The target is large ribosomal subunit protein bL21.

Target sequence: MSKYAIIETGGKQYRVEEGQPVITERLPDSQAGSKVAFDRVLVIGAEGKTKIGQPYVKGAKVSGTVAAEFKGEKIKVFKYKRKTRQARRRGHRQIYTKTLIQEIRG

Starting minibinder: EEEEDEEQFDIFMESGYTIASLHILELLKKGEISKKEMRKLLKIHMAMYVRENPEIFSKDGKPLSKKEVKEKVDKLVKLFMEYAEEEMNQ

A model of the two together, with the target as the first chain:
Amino acid sequence: MSKYAIIETGGKQYRVEEGQPVITERLPDSQAGSKVAFDRVLVIGAEGKTKIGQPYVKGAKVSGTVAAEFKGEKIKVFKYKRKTRQARRRGHRQIYTKTLIQEIRG
Amino acid sequence: EEEEDEEQFDIFMESGYTIASLHILELLKKGEISKKEMRKLLKIHMAMYVRENPEIFSKDGKPLSKKEVKEKVDKLVKLFMEYAEEEMNQ
């Protein structure tokens, strides 16, 4: 069973698995073929064992290679404003990076 | 003040910062951690979120004091624990 991790980058968290792609918001200064590393690792899980960071797992690193950069569809942003009791949907096109995760170390 | 806390919780729940907190809840559901451990971990992860998002939690956008962070975190944890109990009862 592959290792998984929860990483933080660009103000958001992502679940990643070794050997699988992850789609994140744009990674600056990267393009297809770029090697990337994520140092802000919040959780590492393997079969039967989970490390939970406080908030980061010390010494952990997730590495991968960028496969693509692309513009996505509009992102639904559902907000319930308790003071105004409004639900709001905002659309904007985000640039995303697809990264193939190669190793979760820690 | 209470309405502000609920709005801030809603923003947190819709944010990209919730994945670790939801995973911690899943560990509780699996029996891998206790509620006491969950509260401890939630406080740590939510403090990171509060410190990194002063535009949401600070009235003037300035960095929050240690006391202000703790106050905001305690409110988020309380509301998350209520959410978690509702999730476990469904």

Every structure and binding effect here, however plausible, is computed rather than measured.

## Mutant 1

Binder His45 rests against target Leu42 and Pro55 and hydrogen-bonds to the Gly53 backbone. Does His45 to Ile improve affinity over the incumbent, the best design so far and initially the starting sequence?

Prediction: No, affinity drops sharply. No reliable bound arrangement emerges, perhaps because isoleucine's side chain cannot hydrogen-bond.

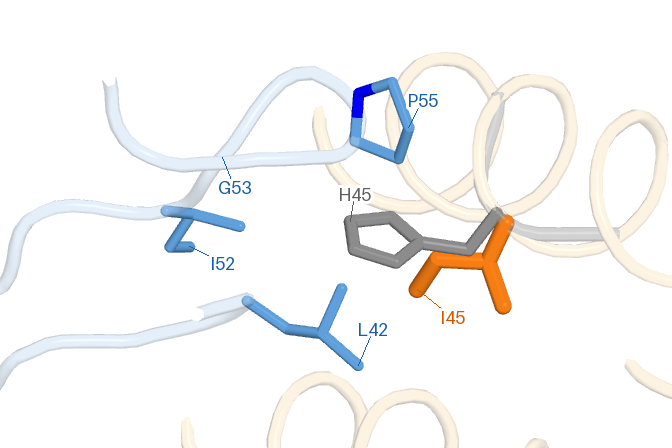
His45 to Ile, overlaid on the incumbent's pose near target Leu42, Gly53 and Pro55, with the old side chain gray, the new orange and target residues blue. These views use one predicted model apiece and draw its polar contacts as dashes; some don't hold up in repeat predictions, and the text doesn't count them.

## Mutant 2

Binder Glu6 forms a salt bridge with target Arg82. Imagine changing only Glu6 to Asp: how does affinity compare?

Prediction: Roughly unchanged, so Glu6 stays. Aspartate keeps the bridge and touches target Lys83, suggesting either acid serves.

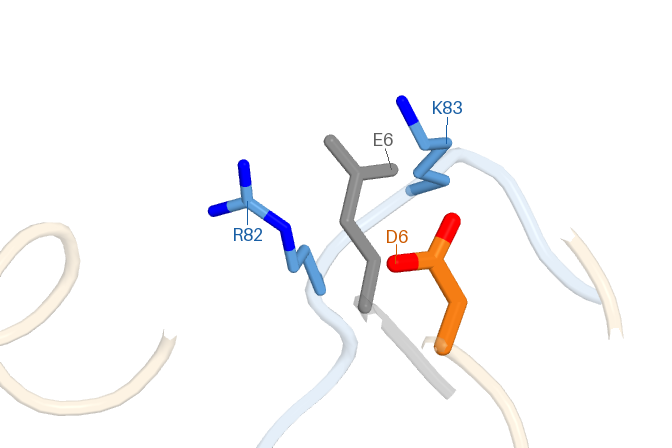
Glu6 to Asp beside target Arg82 and Lys83.

## Mutant 3

If His45 to Asn replaces the binder ring contacting target Leu42, Gly53 and Pro55, does binding remain the same?

Prediction: No, it decreases greatly. The binder cannot be placed reliably. Asparagine can hydrogen-bond, so histidine's reach or shape probably matters too.

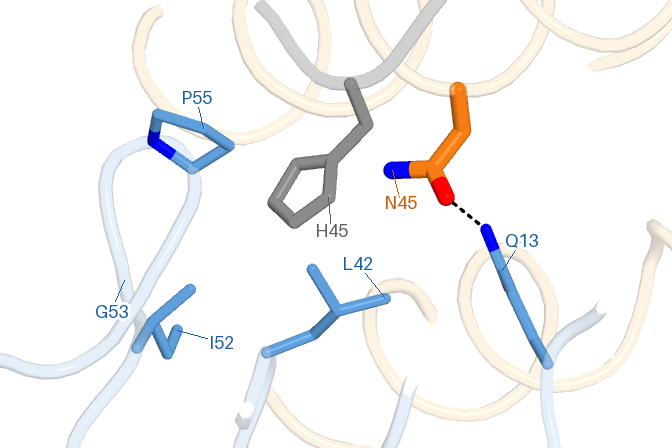
His45 to Asn near target Leu42, Gly53 and Pro55.

## Mutant 4

Binder Thr18 grazes target Gln13, Ile19 meets target Ile6 and Gln13, and Met48 lies against target Glu8, Leu42, Pro55 and Tyr56. Keep or cut Thr18 to His, Ile19 to Leu and Met48 to Tyr?

Prediction: Cut; binding worsens. The bound structure is uncertain, and no single mutation can be blamed.

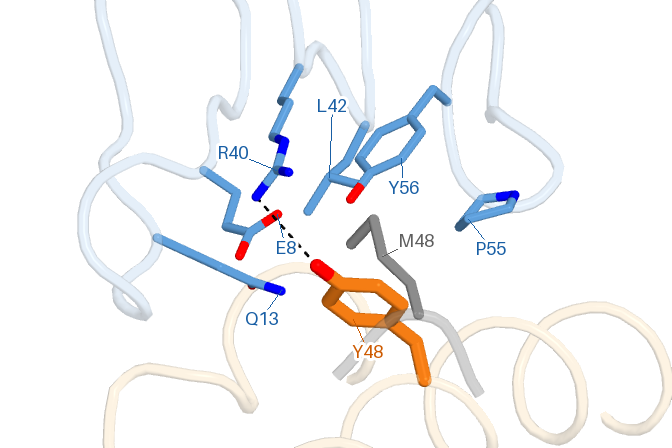
Met48 to Tyr among target Glu8, Leu42, Pro55 and Tyr56.

## Mutant 5

Binder Glu52 pairs with target Arg40 but sits near the target's negative Glu8. Does Glu52 to Asn improve affinity?

Prediction: No, affinity is steady, and Glu52 stays. Asparagine makes no lasting contact; losing attraction and repulsion together may even out.

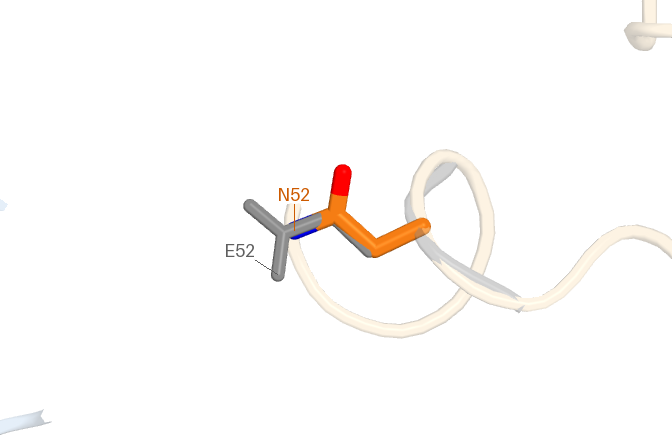
Glu52 to Asn, with the old binder overlaid on the new pose and no target residue close enough to draw.

## Mutant 6

Binder loop residue Tyr17 hydrogen-bonds to target Glu8, touches Gly11 and bonds through its backbone to Gln13. How does a version with only Tyr17 to Ala compare?

Prediction: Much higher affinity, making this the incumbent. Alanine keeps only the backbone bond, and binder Ile24 gains contact with target Ile52. The bulky ring may have hindered seating despite its own contacts.

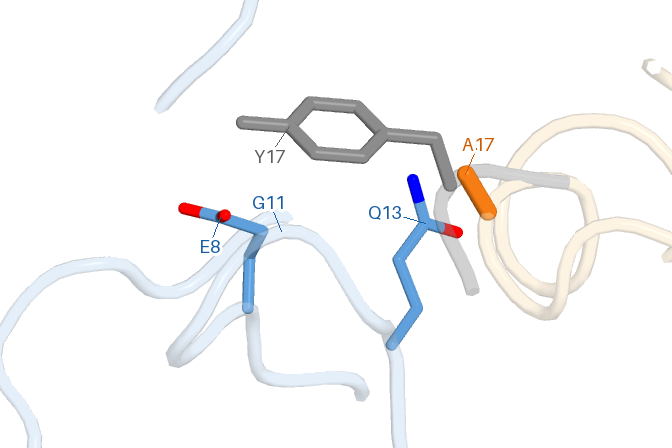
Tyr17 to Ala beside target Glu8, Gly11 and Gln13.

## Mutant 7

Binder Glu7 has no lasting partner, Ser15 bonds through its backbone to target Lys12, and Ile44 touches target Gln54 and Pro55. With Glu7 to Ser, Ser15 to Thr and Ile44 to Val, is binding unchanged?

Prediction: No, it decreases. Binder Val44 retains its partners, while Thr15 loses the bond. That loss may contribute, though it is not tested alone.

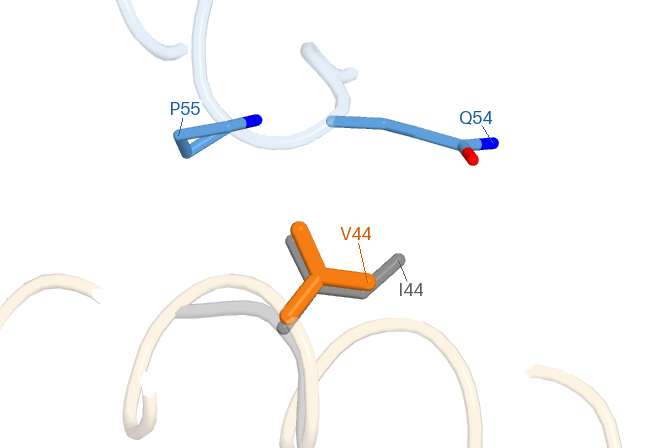
Ile44 to Val against target Gln54 and Pro55.

## Mutant 8

In the incumbent, Glu14 touches target Phe78, Ala20 target Gln13 and Leu42, and Leu41 target Ile52 and Gln54. What is the call on Glu14 to Gly, Ala20 to Gly and Leu41 to Tyr?

Prediction: Cut; binding worsens. The binder shifts, and these positions lose target Phe78, Leu42 and Gln54, respectively. The glycines may loosen their helices, but the effects cannot be separated.

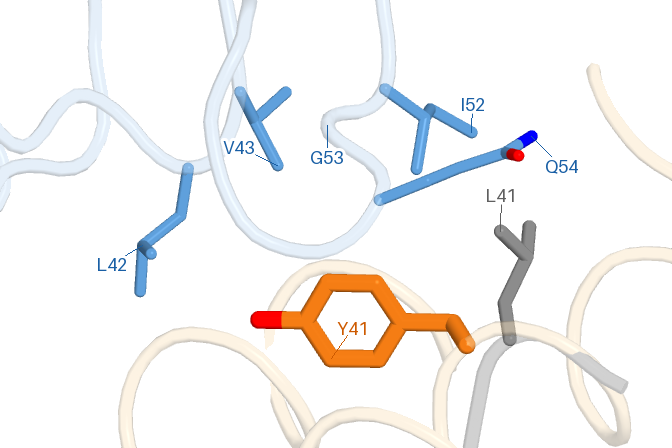
Leu41 to Tyr near target Ile52 and Gln54.

## Mutant 9

Binder Glu14 meets target Phe78, Ile19 target Ile6 and Gln13, and Leu27 target Ile52. Do Glu14 to Ile, Ile19 to Met and Leu27 to Thr improve affinity?

Prediction: No, it falls steeply. Methionine additionally reaches target Tyr14, but the binder moves, losing target Phe78 and the backbone bonds from its Gly16 and Ala17 to target Gln13. That displacement plausibly hurts.

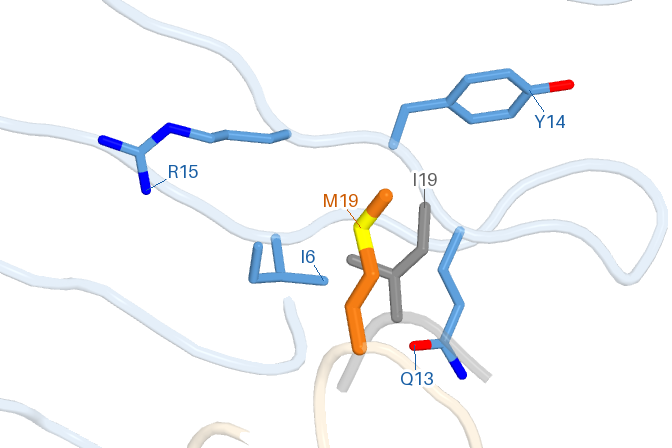
Ile19 to Met beside target Ile6, Gln13 and Tyr14.

## Mutant 10

Imagine only Glu14 to Tyr, at the binder position touching target Phe78. How does affinity compare?

Prediction: Lower than the incumbent's. Tyrosine finds no stable partner, and the binder shifts, again losing its loop's bonds to target Gln13. Binder Glu14 may help hold the alignment.

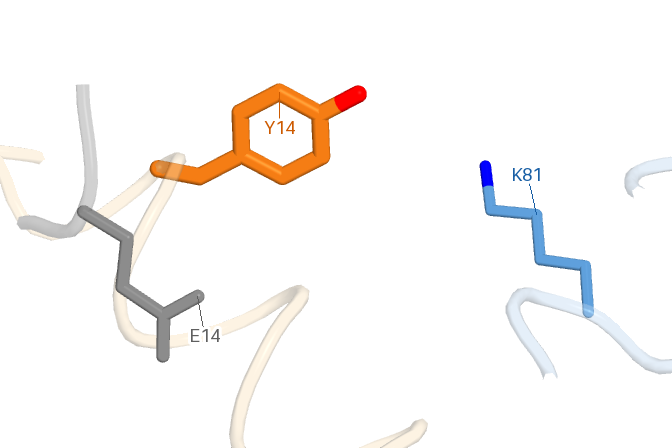
Glu14 to Tyr near target Lys81, with the old binder overlaid on the new pose.

## Mutant 11

Binder Asp10 lacks a lasting contact, Glu14 meets target Phe78, and His45 meets target Leu42, Gly53 and Pro55. Does binding stay the same with Asp10 to Glu, Glu14 to Gly and His45 to Asn?

Prediction: No, it decreases greatly. No dependable complex emerges. His45 to Asn, damaging alone earlier, is the likeliest cause.

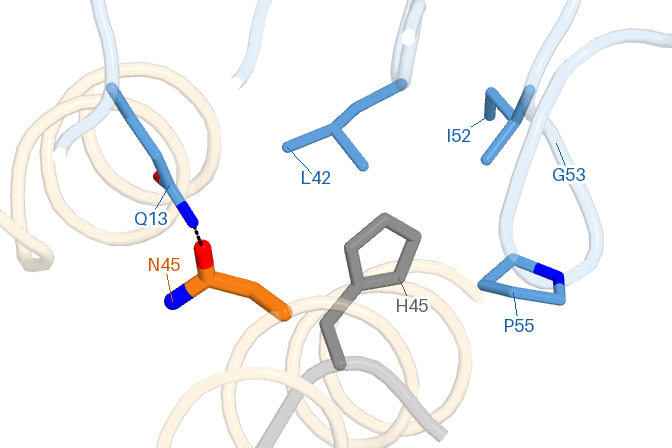
His45 to Asn beside target Leu42, Gly53 and Pro55.

## Mutant 12

Binder Glu14 touches target Phe78, Ile24 touches target Ile52, and His45 bonds to target Gly53. Keep or cut Glu14 to Asn, Ile24 to Leu and His45 to Ser?

Prediction: Cut; binding is far worse. The binder's placement is unresolved. Losing histidine is a reasonable suspect, though the other mutations may contribute.

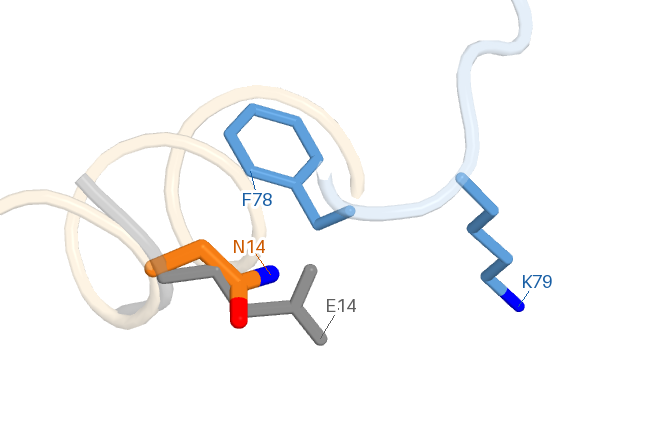
Glu14 to Asn, overlaid on the incumbent's pose near target Phe78 and Lys79.

## Mutant 13

Binder His45 bonds to the target's Gly53 backbone, beside Leu42 and Pro55. Does His45 to Arg improve affinity?

Prediction: No, it drops sharply. Arginine keeps the packing but bonds to the target's Pro55 backbone instead, and binder Ile24 leaves target Ile52. The longer side chain seems to push the binder out of position.

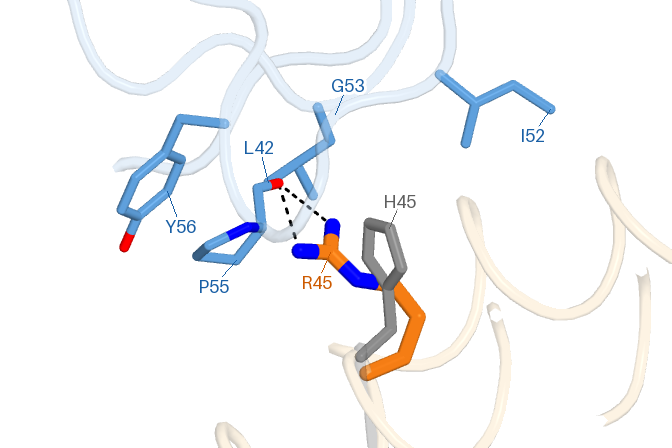
His45 to Arg among target Leu42, Gly53 and Pro55.

## Mutant 14

Binder Met48 nestles against target Leu42, Pro55 and Tyr56. How does a version with only Met48 to Phe compare?

Prediction: Lower affinity. The ring keeps target Pro55 and Tyr56 but loses Leu42. Mutants 2 and 5 lose that contact harmlessly, so the rigid ring's fit may be the greater problem.

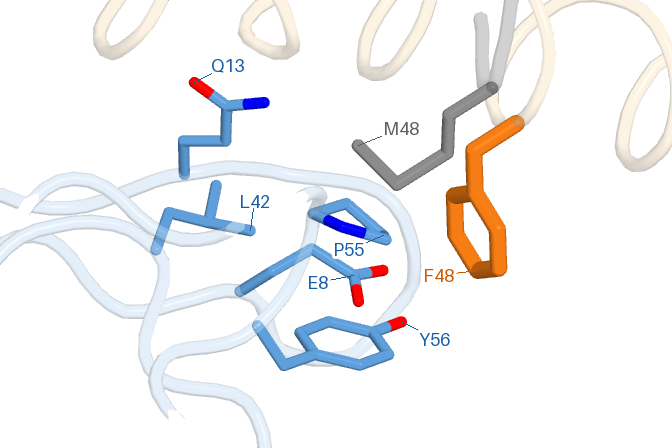
Met48 to Phe near target Leu42, Pro55 and Tyr56.

## Mutant 15

Binder Ile19 lies against target Ile6 and Gln13, its backbone bonding to the latter. If Ile19 to Val is the only difference, does binding remain the same?

Prediction: No, it increases, and this becomes the incumbent. Valine keeps the same partners, so the contacts do not explain the gain; a smaller branched side chain may fit more easily.

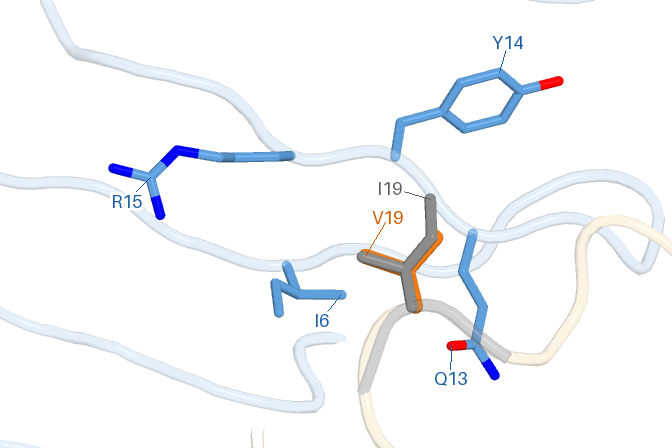
Ile19 to Val beside target Ile6 and Gln13.

## Mutant 16

Binder Glu1 has no stable partner, Thr18 grazes target Gln13, and Leu41 now touches only target Ile52. What is the call on Glu1 to Ser, Thr18 to Asn and Leu41 to Tyr?

Prediction: Keep; binding improves, and all three join the incumbent. Tyrosine spans target Ile52 and Gln54, and binder Leu27 reaches target Thr50, although binder Ser15 loses target Lys12. The broader ring may help, but it is never tested alone.

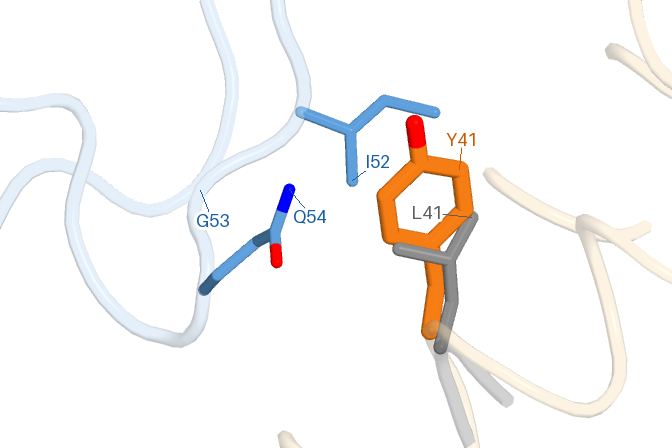
Leu41 to Tyr against target Ile52, Gly53 and Gln54.

## Mutant 17

Binder His45 still bonds to target Gly53 and touches Pro55. Does His45 to Ile improve this incumbent's affinity?

Prediction: No, affinity drops. Isoleucine merely brushes target Gln13, while binder Tyr41 loses target Gln54 and binder Glu52 loses target Arg40. Histidine probably positions this whole stretch of helix.

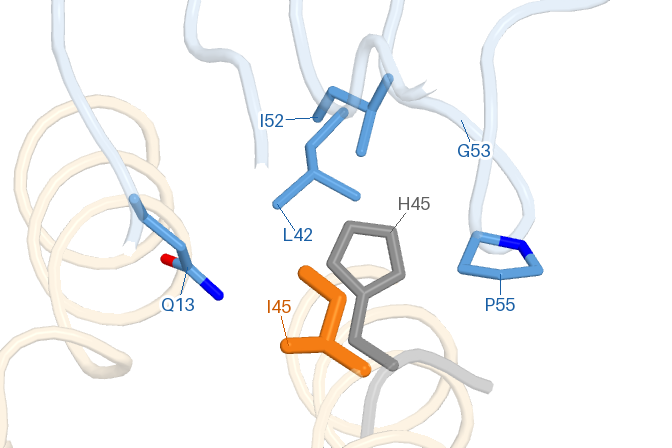
His45 to Ile near target Gln13, Gly53 and Pro55.

## What does this target want?

The best design is mutant 16, predicted to bind far better than the start. It carries Glu1 to Ser, Tyr17 to Ala, Thr18 to Asn, Ile19 to Val and Leu41 to Tyr.

Final sequence: SEEEDEEQFDIFMESGANVASLHILELLKKGEISKKEMRKYLKIHMAMYVRENPEIFSKDGKPLSKKEVKEKVDKLVKLFMEYAEEEMNQ

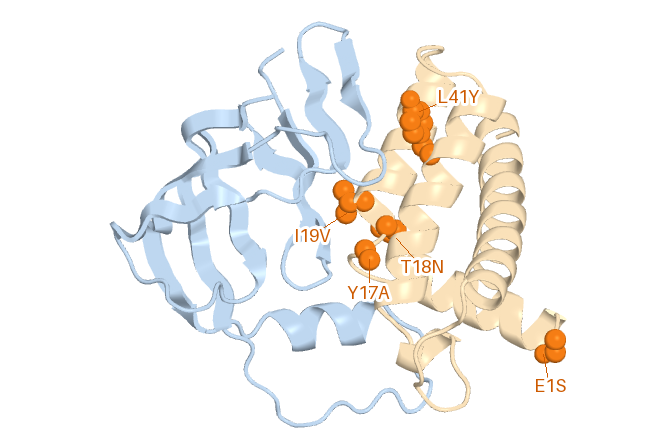
The final complex, with the target pale blue, the binder pale orange and side chains that differ from the start as orange spheres.

The predictions favor backbone hydrogen bonds from binder positions 16, 17, 19 and 20 to target Gln13, with compact side chains there, notably alanine at 17 and valine at 19. Along the binder's second helix, His23 bonds to target Tyr4, while hydrophobic Ile24 and Leu27 cover Ile52 on a target strand.

On the binder's third helix, they favor histidine at 45, bonding to the target's Gly53 backbone, and flexible methionine at 48, against target Leu42, Pro55 and Tyr56. Binder Tyr41 and Ile44 extend that packing over target Gln54. The binder's salt-bridging positions look more forgiving, tolerating aspartate at 6 and asparagine at 52.

The predictions argue against replacing binder His45, and against tyrosine at 14 or 17 and phenylalanine at 48. Helical glycines and a longer side chain at 19 also look unfavorable, though they appear only alongside other mutations.